# Side-chain replacements in a minibinder against Discriminator of mRNA degradation

A cysteine on a helix marks this site on the target, Discriminator of mRNA degradation. The site also takes in a loop and an open strand edge, which pairs with a strand of the 83-residue minibinder.

Target sequence: MTKMWWCHGVYNVYEYGRFKMSSTYARRVNAKTQVDAACEIVEWYAEFNAIEYMYEIVTINVVQIDTSLIQ

Starting binder: SEAERQAAIAIIRLIIKLLKRFEARSTPEEREVRLPVSPDLSVSITNSSLSFTVHKDEDPGGVPIAEAIARYEAKLAELEAQA

Predicted starting complex, target first:
């Protein structure tokens, strides 16, 4: 059973291994568990990684969205 | 807690998988480029939330891909030994 999760946190950006910046993200994720949602965040940022420009997830906060309040 | 330990294990296993995939697609020169590594992480789980935090390592220049994998594998072994 897939649930809806609010994922938010901080990431760092590195350019050829040198720290460039920190920023925040917030993203809705559909997943069966909190851990699956966190893993999707890790995997999503890893897809954009390259040697010249890498993302490092620093925090992931995963909170279930209560869909009963949307009705 | 056991749930928190298992969550950390799952995330680290994914990180290792992704790093190994990245390494397999890299040229020998690219494998020597230094990458950020933060294997010291914690997971906190409540009934309504999960929090994941990476605690910054004091290695500001990064490490080669193979060393990054080795550090995450060492952390994984540490967590698995706590059972």
């Amino acid at each position: 059973m897939t649930k809806m999760w609010w994922c938010h946190g901080v990431y760092n950006v590195y350019e050829y291994g040198r720290f460039k910046m920190s920023s925040t993200y917030a993203r809705r994720v559909n997943a069966k568990t909190q851990v699956d949602a966190a893993c999707e965040i890790v995997e999503w940022y890893a897809e954009f990684n390259a040697i010249e420009y890498m993302y490092e997830i620093v925090t992931i906060n995963v909170v279930q969205i209560d869909t009963s309040l949307i009705q | 807690s056991e749930a928190e330990r298992q969550a950390a294990i799952a995330i680290i296993r994914l990180i290792i998988k992704l790093l190994k995939r990245f390494e397999a697609r890299s040229t020998p020169e690219e494998r020597e480029v230094r990458l950020p590594v933060s294997p010291d992480l914690s997971v906190s789980i409540t009934n309504s939330s999960l929090s994941f935090t990476v605690h910054k390592d004091e290695d500001p220049g990064g490490v080669p891909i193979a060393e990054a994998i080795a550090r995450y594998e060492a952390k994984l072994a540490e967590l698995e030994a706590q059972a």

All structures and binding outcomes here are model predictions, with no assay behind them. Each variant is built on the running best and compared with it, and replacements carry forward only where stated.

## 1. S49T

S49T, in the binder's second strand, leaves predicted affinity about level. Threonine rests against target Val63 as serine does. Binder Ser48 trades its backbone hydrogen bond with target Gln64 for one to Gln34, with no evident net benefit.

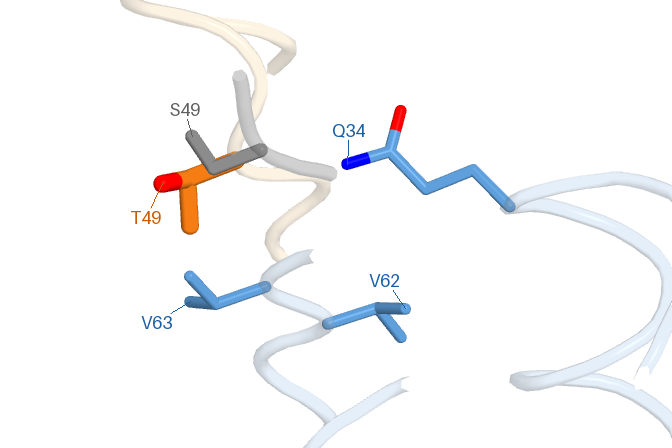
S49T with target Gln34, Val62 and Val63, showing the old side chain in gray, the new in orange and target residues in blue. In every panel, a dashed line is a polar contact in that particular model; the description keeps to bonds found in a majority of the models.

## 2. L14P

L14P, in the binder's first helix, is disfavored by the calculation. Leucine lies against target Cys39, Val42 and Glu43, while the proline variant cannot be placed reliably. Proline lacks a backbone amide hydrogen, so it probably disturbs the helix as well as removing packing surface.

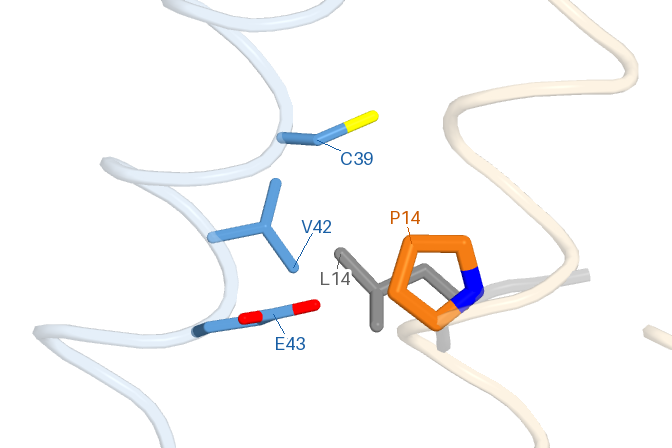
L14P with target Cys39, Val42 and Glu43.

## 3. R34K

R34K, in a binder loop, makes no appreciable difference to the prediction. Arginine and lysine both only graze target Gly17, and the positive charge is preserved.

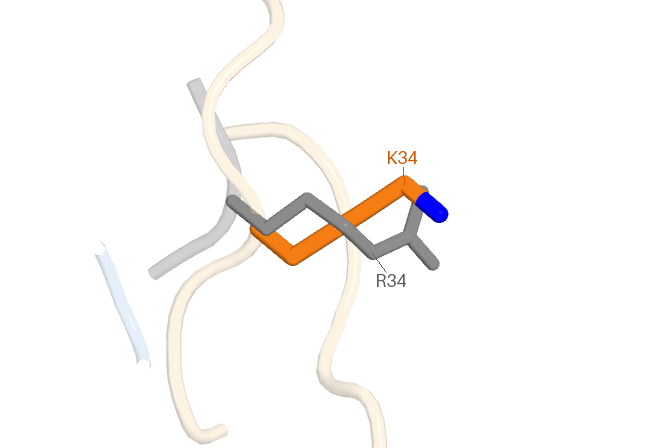
R34K, with no target residue near enough to draw.

## 4. A7W/S51I

With A7W/S51I, predicted affinity falls. In the running best, Ala7 of the first helix brushes target Val35, and Ser51 of the second strand hydrogen-bonds to target Asn61. The variant has no dependable bound structure. Crowding by tryptophan or loss of the serine hydroxyl could be responsible, but the effects cannot be separated.

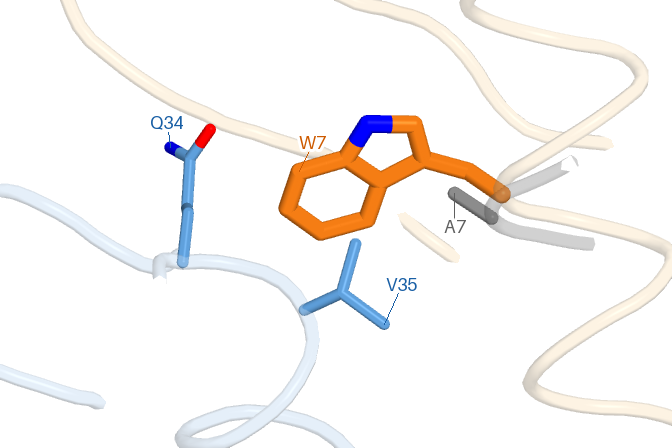
A7W with target Gln34 and Val35.

## 5. L50F

L50F, in the binder's second strand, is neither favored nor disfavored by the calculation. Phenylalanine keeps leucine's contacts with target Gln34, Val35 and Val62, including backbone pairing with Val62, and also reaches Ala38. Binder Ser48 loses its backbone bond to target Gln64, which may offset the added packing.

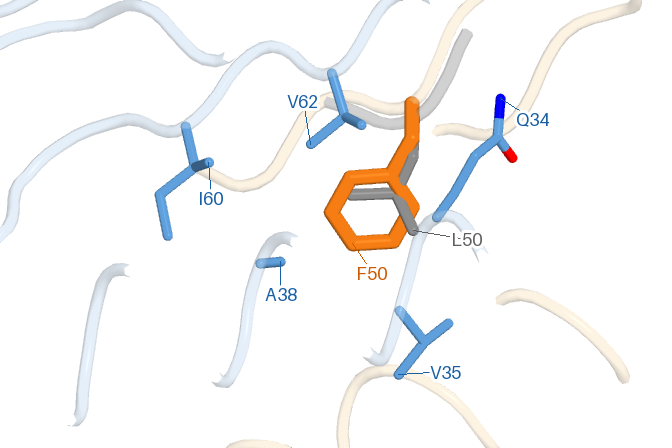
L50F with target Gln34, Val35, Ala38, Ile60 and Val62.

## 6. S51H/V54M

The second-strand variant S51H/V54M is about as likely to bind as the running best, by the model. Histidine retains the hydrogen bond to target Asn61 and also leans against it. Methionine preserves backbone pairing with target Val58 but gives up valine's packing there. The replacements may cancel, or each may matter little.

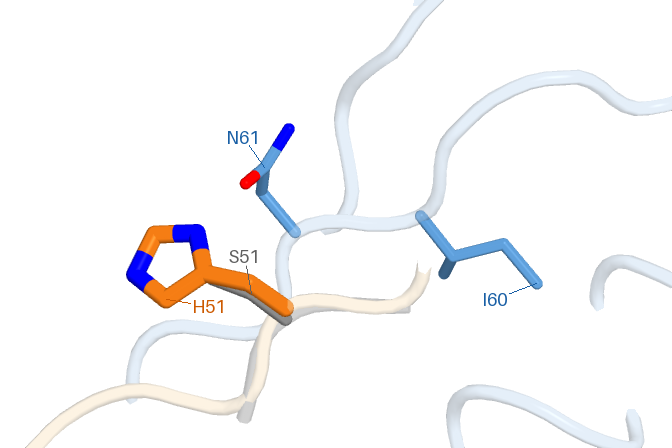
S51H with target Ile60 and Asn61.

## 7. V54R

V54R makes predicted affinity fall sharply. Binder Val54 packs against target Val58 and pairs with its backbone, whereas the arginine variant finds no convincing placement. Since methionine is tolerated here alongside S51H, the likely difficulty is a bulky charged group near a nonpolar strand segment.

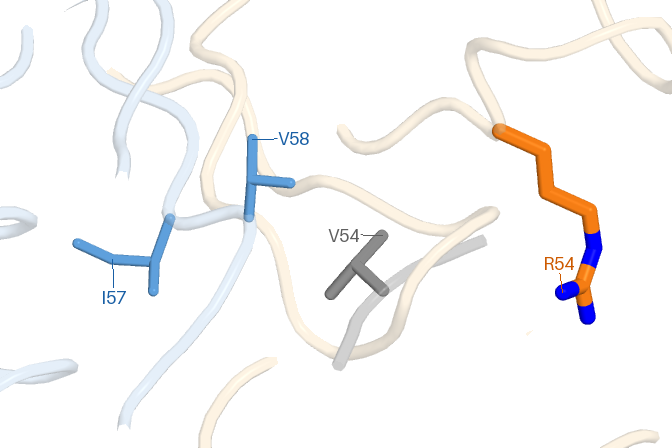
V54R, laid onto the earlier design's pose, with target Ile57 and Val58.

## 8. L14F

L14F makes the design less likely to bind, by the model. Leucine's fit against target Cys39, Val42 and Glu43 gives way to an uncertain complex. Phenylalanine is also hydrophobic, which suggests that shape matters where these helices meet.

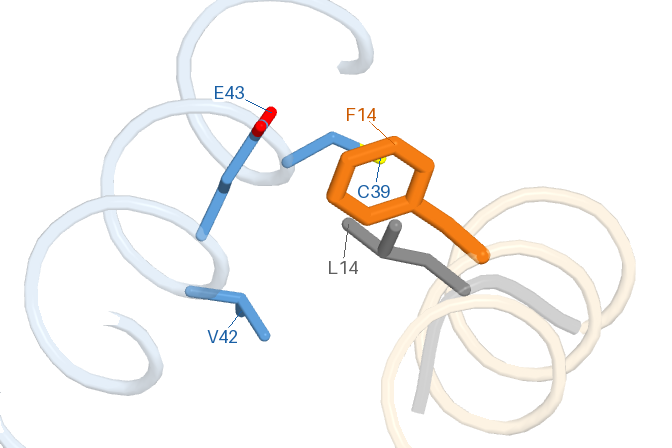
L14F with target Cys39, Val42 and Glu43.

## 9. L50R

The calculation disfavors L50R. Binder Leu50 sits among target Gln34, Val35 and Val62, and with arginine no trustworthy arrangement emerges. A spot that accepts leucine and phenylalanine probably offers too little compensation for burying a charge.

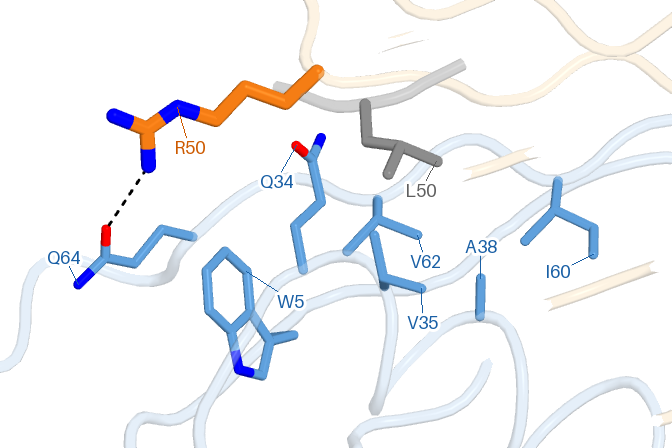
L50R with target Trp5, Gln34, Val35, Ala38, Ile60, Val62 and Gln64.

## 10. I15L

Predicted affinity holds steady with I15L, in the binder's first helix. Leucine settles against target Val42, which isoleucine hardly reaches. Binder Leu14 and Leu18 already contact that valine, so further coverage may add little.

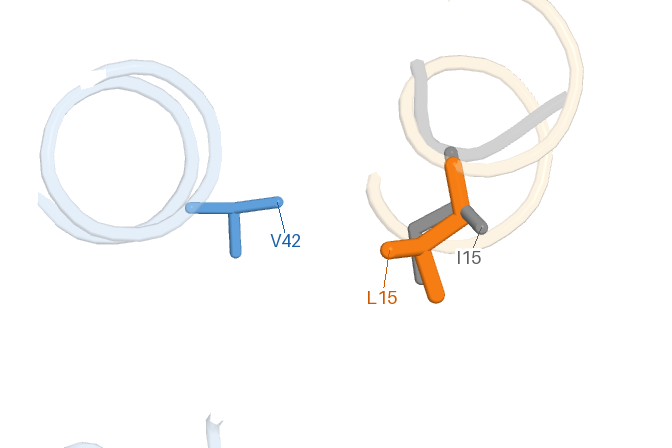
I15L with target Val42.

## 11. L18F

With L18F, also in the first helix, predicted affinity falls. Leucine meets target Val42, Glu43 and Ala46, but the variant's contacts are too uncertain to read. As at binder position 14, a rigid ring may fit poorly against the target helix.

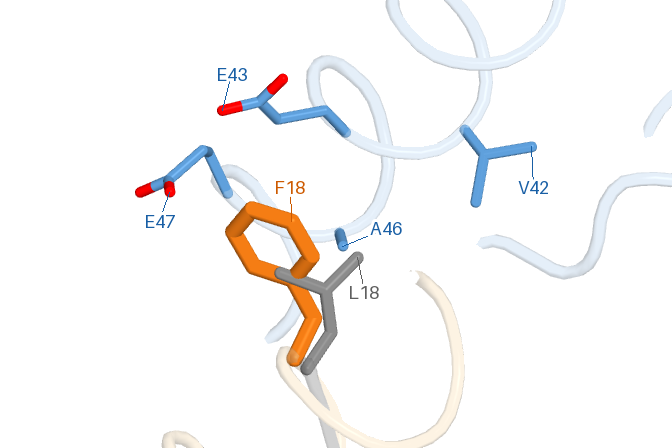
L18F with target Val42, Glu43, Ala46 and Glu47.

## 12. F52I

F52I, in the binder's second strand, is favored by the calculation and becomes the running best. Phenylalanine contacts target Thr59 and Ile60. Isoleucine gives up Thr59 but keeps both packing and backbone pairing with Ile60, and binder Ile11 now meets target Ala38 and Cys39. A beta-branched residue suits a strand, and its smaller size may let the binder helix sit closer.

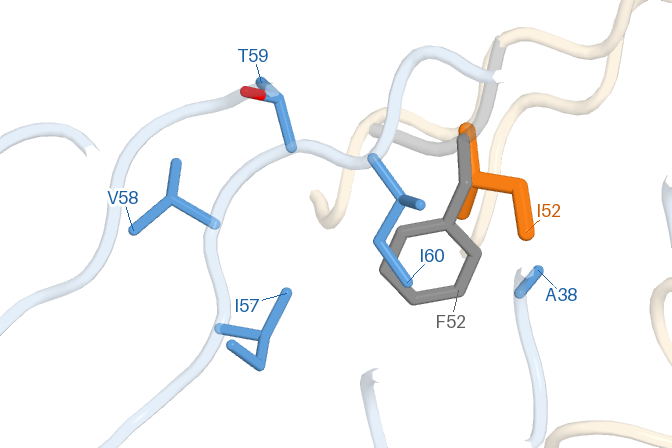
F52I with target Ala38, Ile57, Val58, Thr59 and Ile60.

## 13. N47D

With N47D, in the loop between the binder's strands, predicted affinity rises sharply, and the replacement is carried forward. Asparagine only skims target Gln34, and aspartate is similarly marginal against Trp5 and Gln34. Binder Ile45 gains packing with target Gln34, while binder Ser49 loses its contact with target Val63. These shifts do not explain so large a gain, though aspartate may stabilize the turn.

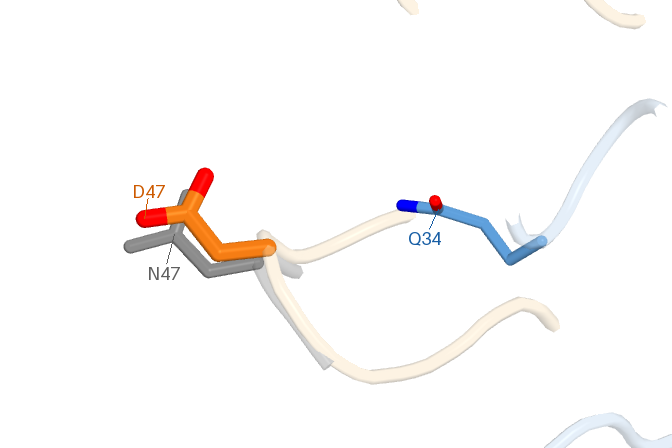
N47D with target Gln34.

## 14. A7M/E30K

A7M/E30K is strongly disfavored by the calculation. Beforehand, binder Ala7 lightly touches target Val35, and binder Glu30, in a loop, lies against target Ile51. Afterward, the model cannot settle on a complex. Added bulk in the helix, charge reversal in the loop or both may be the cause.

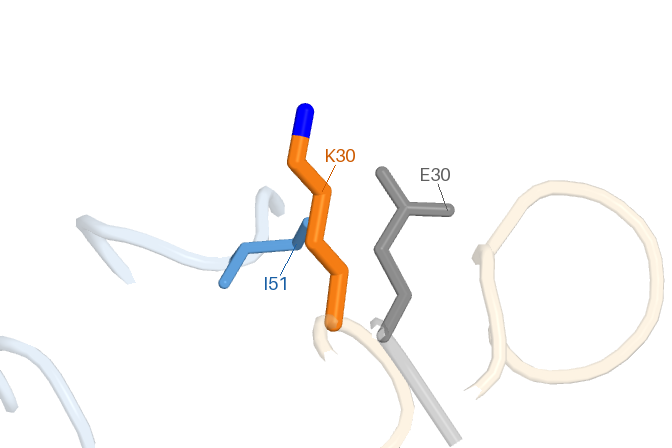
E30K, laid onto the earlier design's pose, with target Ile51.

## 15. S26L/V33F

The loop variant S26L/V33F is more likely to bind, by the model, and takes over as the running best. Binder Ser26 has no consistent target contact, whereas leucine reaches target Ile51. Phenylalanine keeps valine's contact with Ile51 and adds target Tyr16, and binder Phe22 gains target Asn49. Fuller nonpolar coverage of this patch plausibly helps, although neither replacement is tested alone.

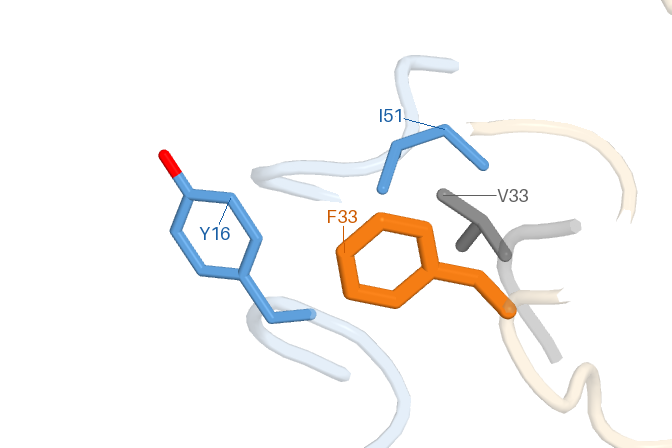
V33F with target Tyr16 and Ile51.

## 16. S48N

S48N, just before the binder's second strand, leaves the prediction essentially unchanged. Asparagine maintains the backbone hydrogen bond with target Gln64 and adds packing against it. The main chain, common to both residues, may be what counts here.

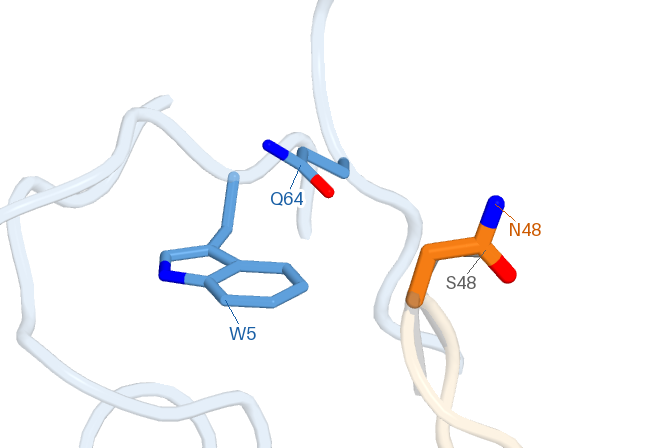
S48N with target Trp5 and Gln64.

## 17. L14E/L50Y

L14E/L50Y is far less likely to bind, by the model. Binder Leu14 contacts target Cys39, Val42 and Glu43, and binder Leu50 contacts target Gln34, Val35 and Val62. The variant yields no reliable interface. Glutamate could bury a charge near Glu43, and tyrosine adds a hydroxyl near the valines. The earlier tolerance of L50F points toward glutamate without isolating it.

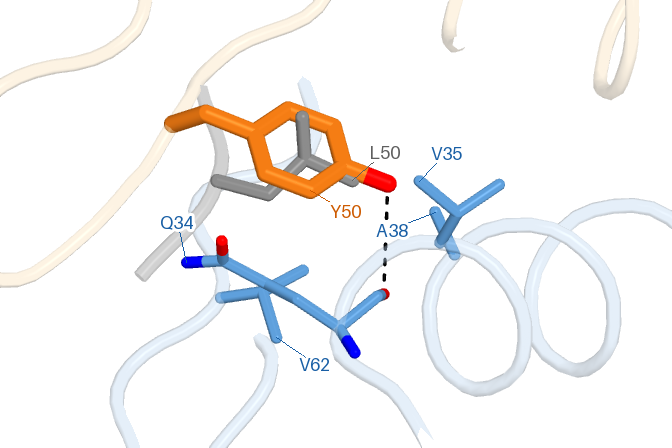
L50Y with target Gln34, Val35, Ala38 and Val62.

## 18. R34M

R34M is neutral in the calculation. Methionine, like arginine, makes only glancing contact with target Gly17, so the charge at this binder loop position appears dispensable.

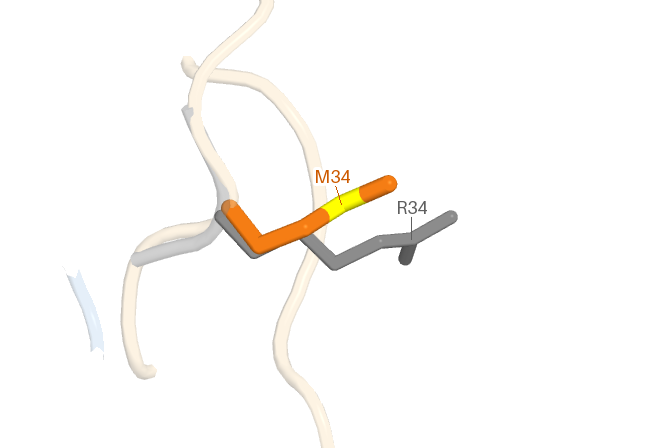
R34M, with no target residue within drawing distance.

## The overall best design

The best design is variant 15, which carries S26L/V33F/N47D/F52I and is strongly favored over the start by the calculation. Its interface is predicted with confidence.

Final binder: SEAERQAAIAIIRLIIKLLKRFEARLTPEEREFRLPVSPDLSVSITDSSLSITVHKDEDPGGVPIAEAIARYEAKLAELEAQA

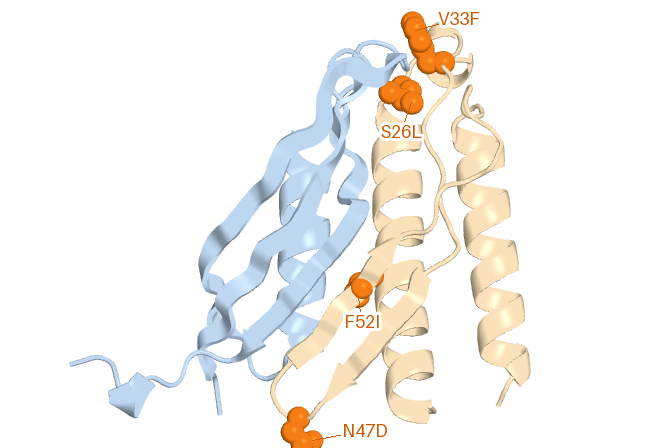
The final complex, with the target pale blue, the binder pale orange and side chains that differ from the start as orange spheres.

## What this target wants

The predictions favor a binder that pairs with the target's strand edge. Binder positions 48, 50, 52 and 54 make backbone bonds to target Gln64, Val62, Ile60 and Val58, respectively. Nonpolar side chains suit the strand: leucine or phenylalanine at 50, isoleucine over phenylalanine at 52, and valine at 54. Aspartate is preferred to asparagine at 47 in the preceding loop.

Against the target helix around Cys39 and Val42, the model favors aliphatic packing from binder Ile11, Leu14 and Leu18. Around target Ile51 and Tyr16, it favors a hydrophobic cluster in which binder Leu26 and Phe33 together join Phe22.

The predictions argue against proline at binder position 14, phenylalanine at 14 or 18, and arginine at 50 or 54. Bulky residues at 7, glutamate at 14, lysine at 30, tyrosine at 50 and isoleucine at 51 also warrant caution, though each is disfavored only as part of a pair.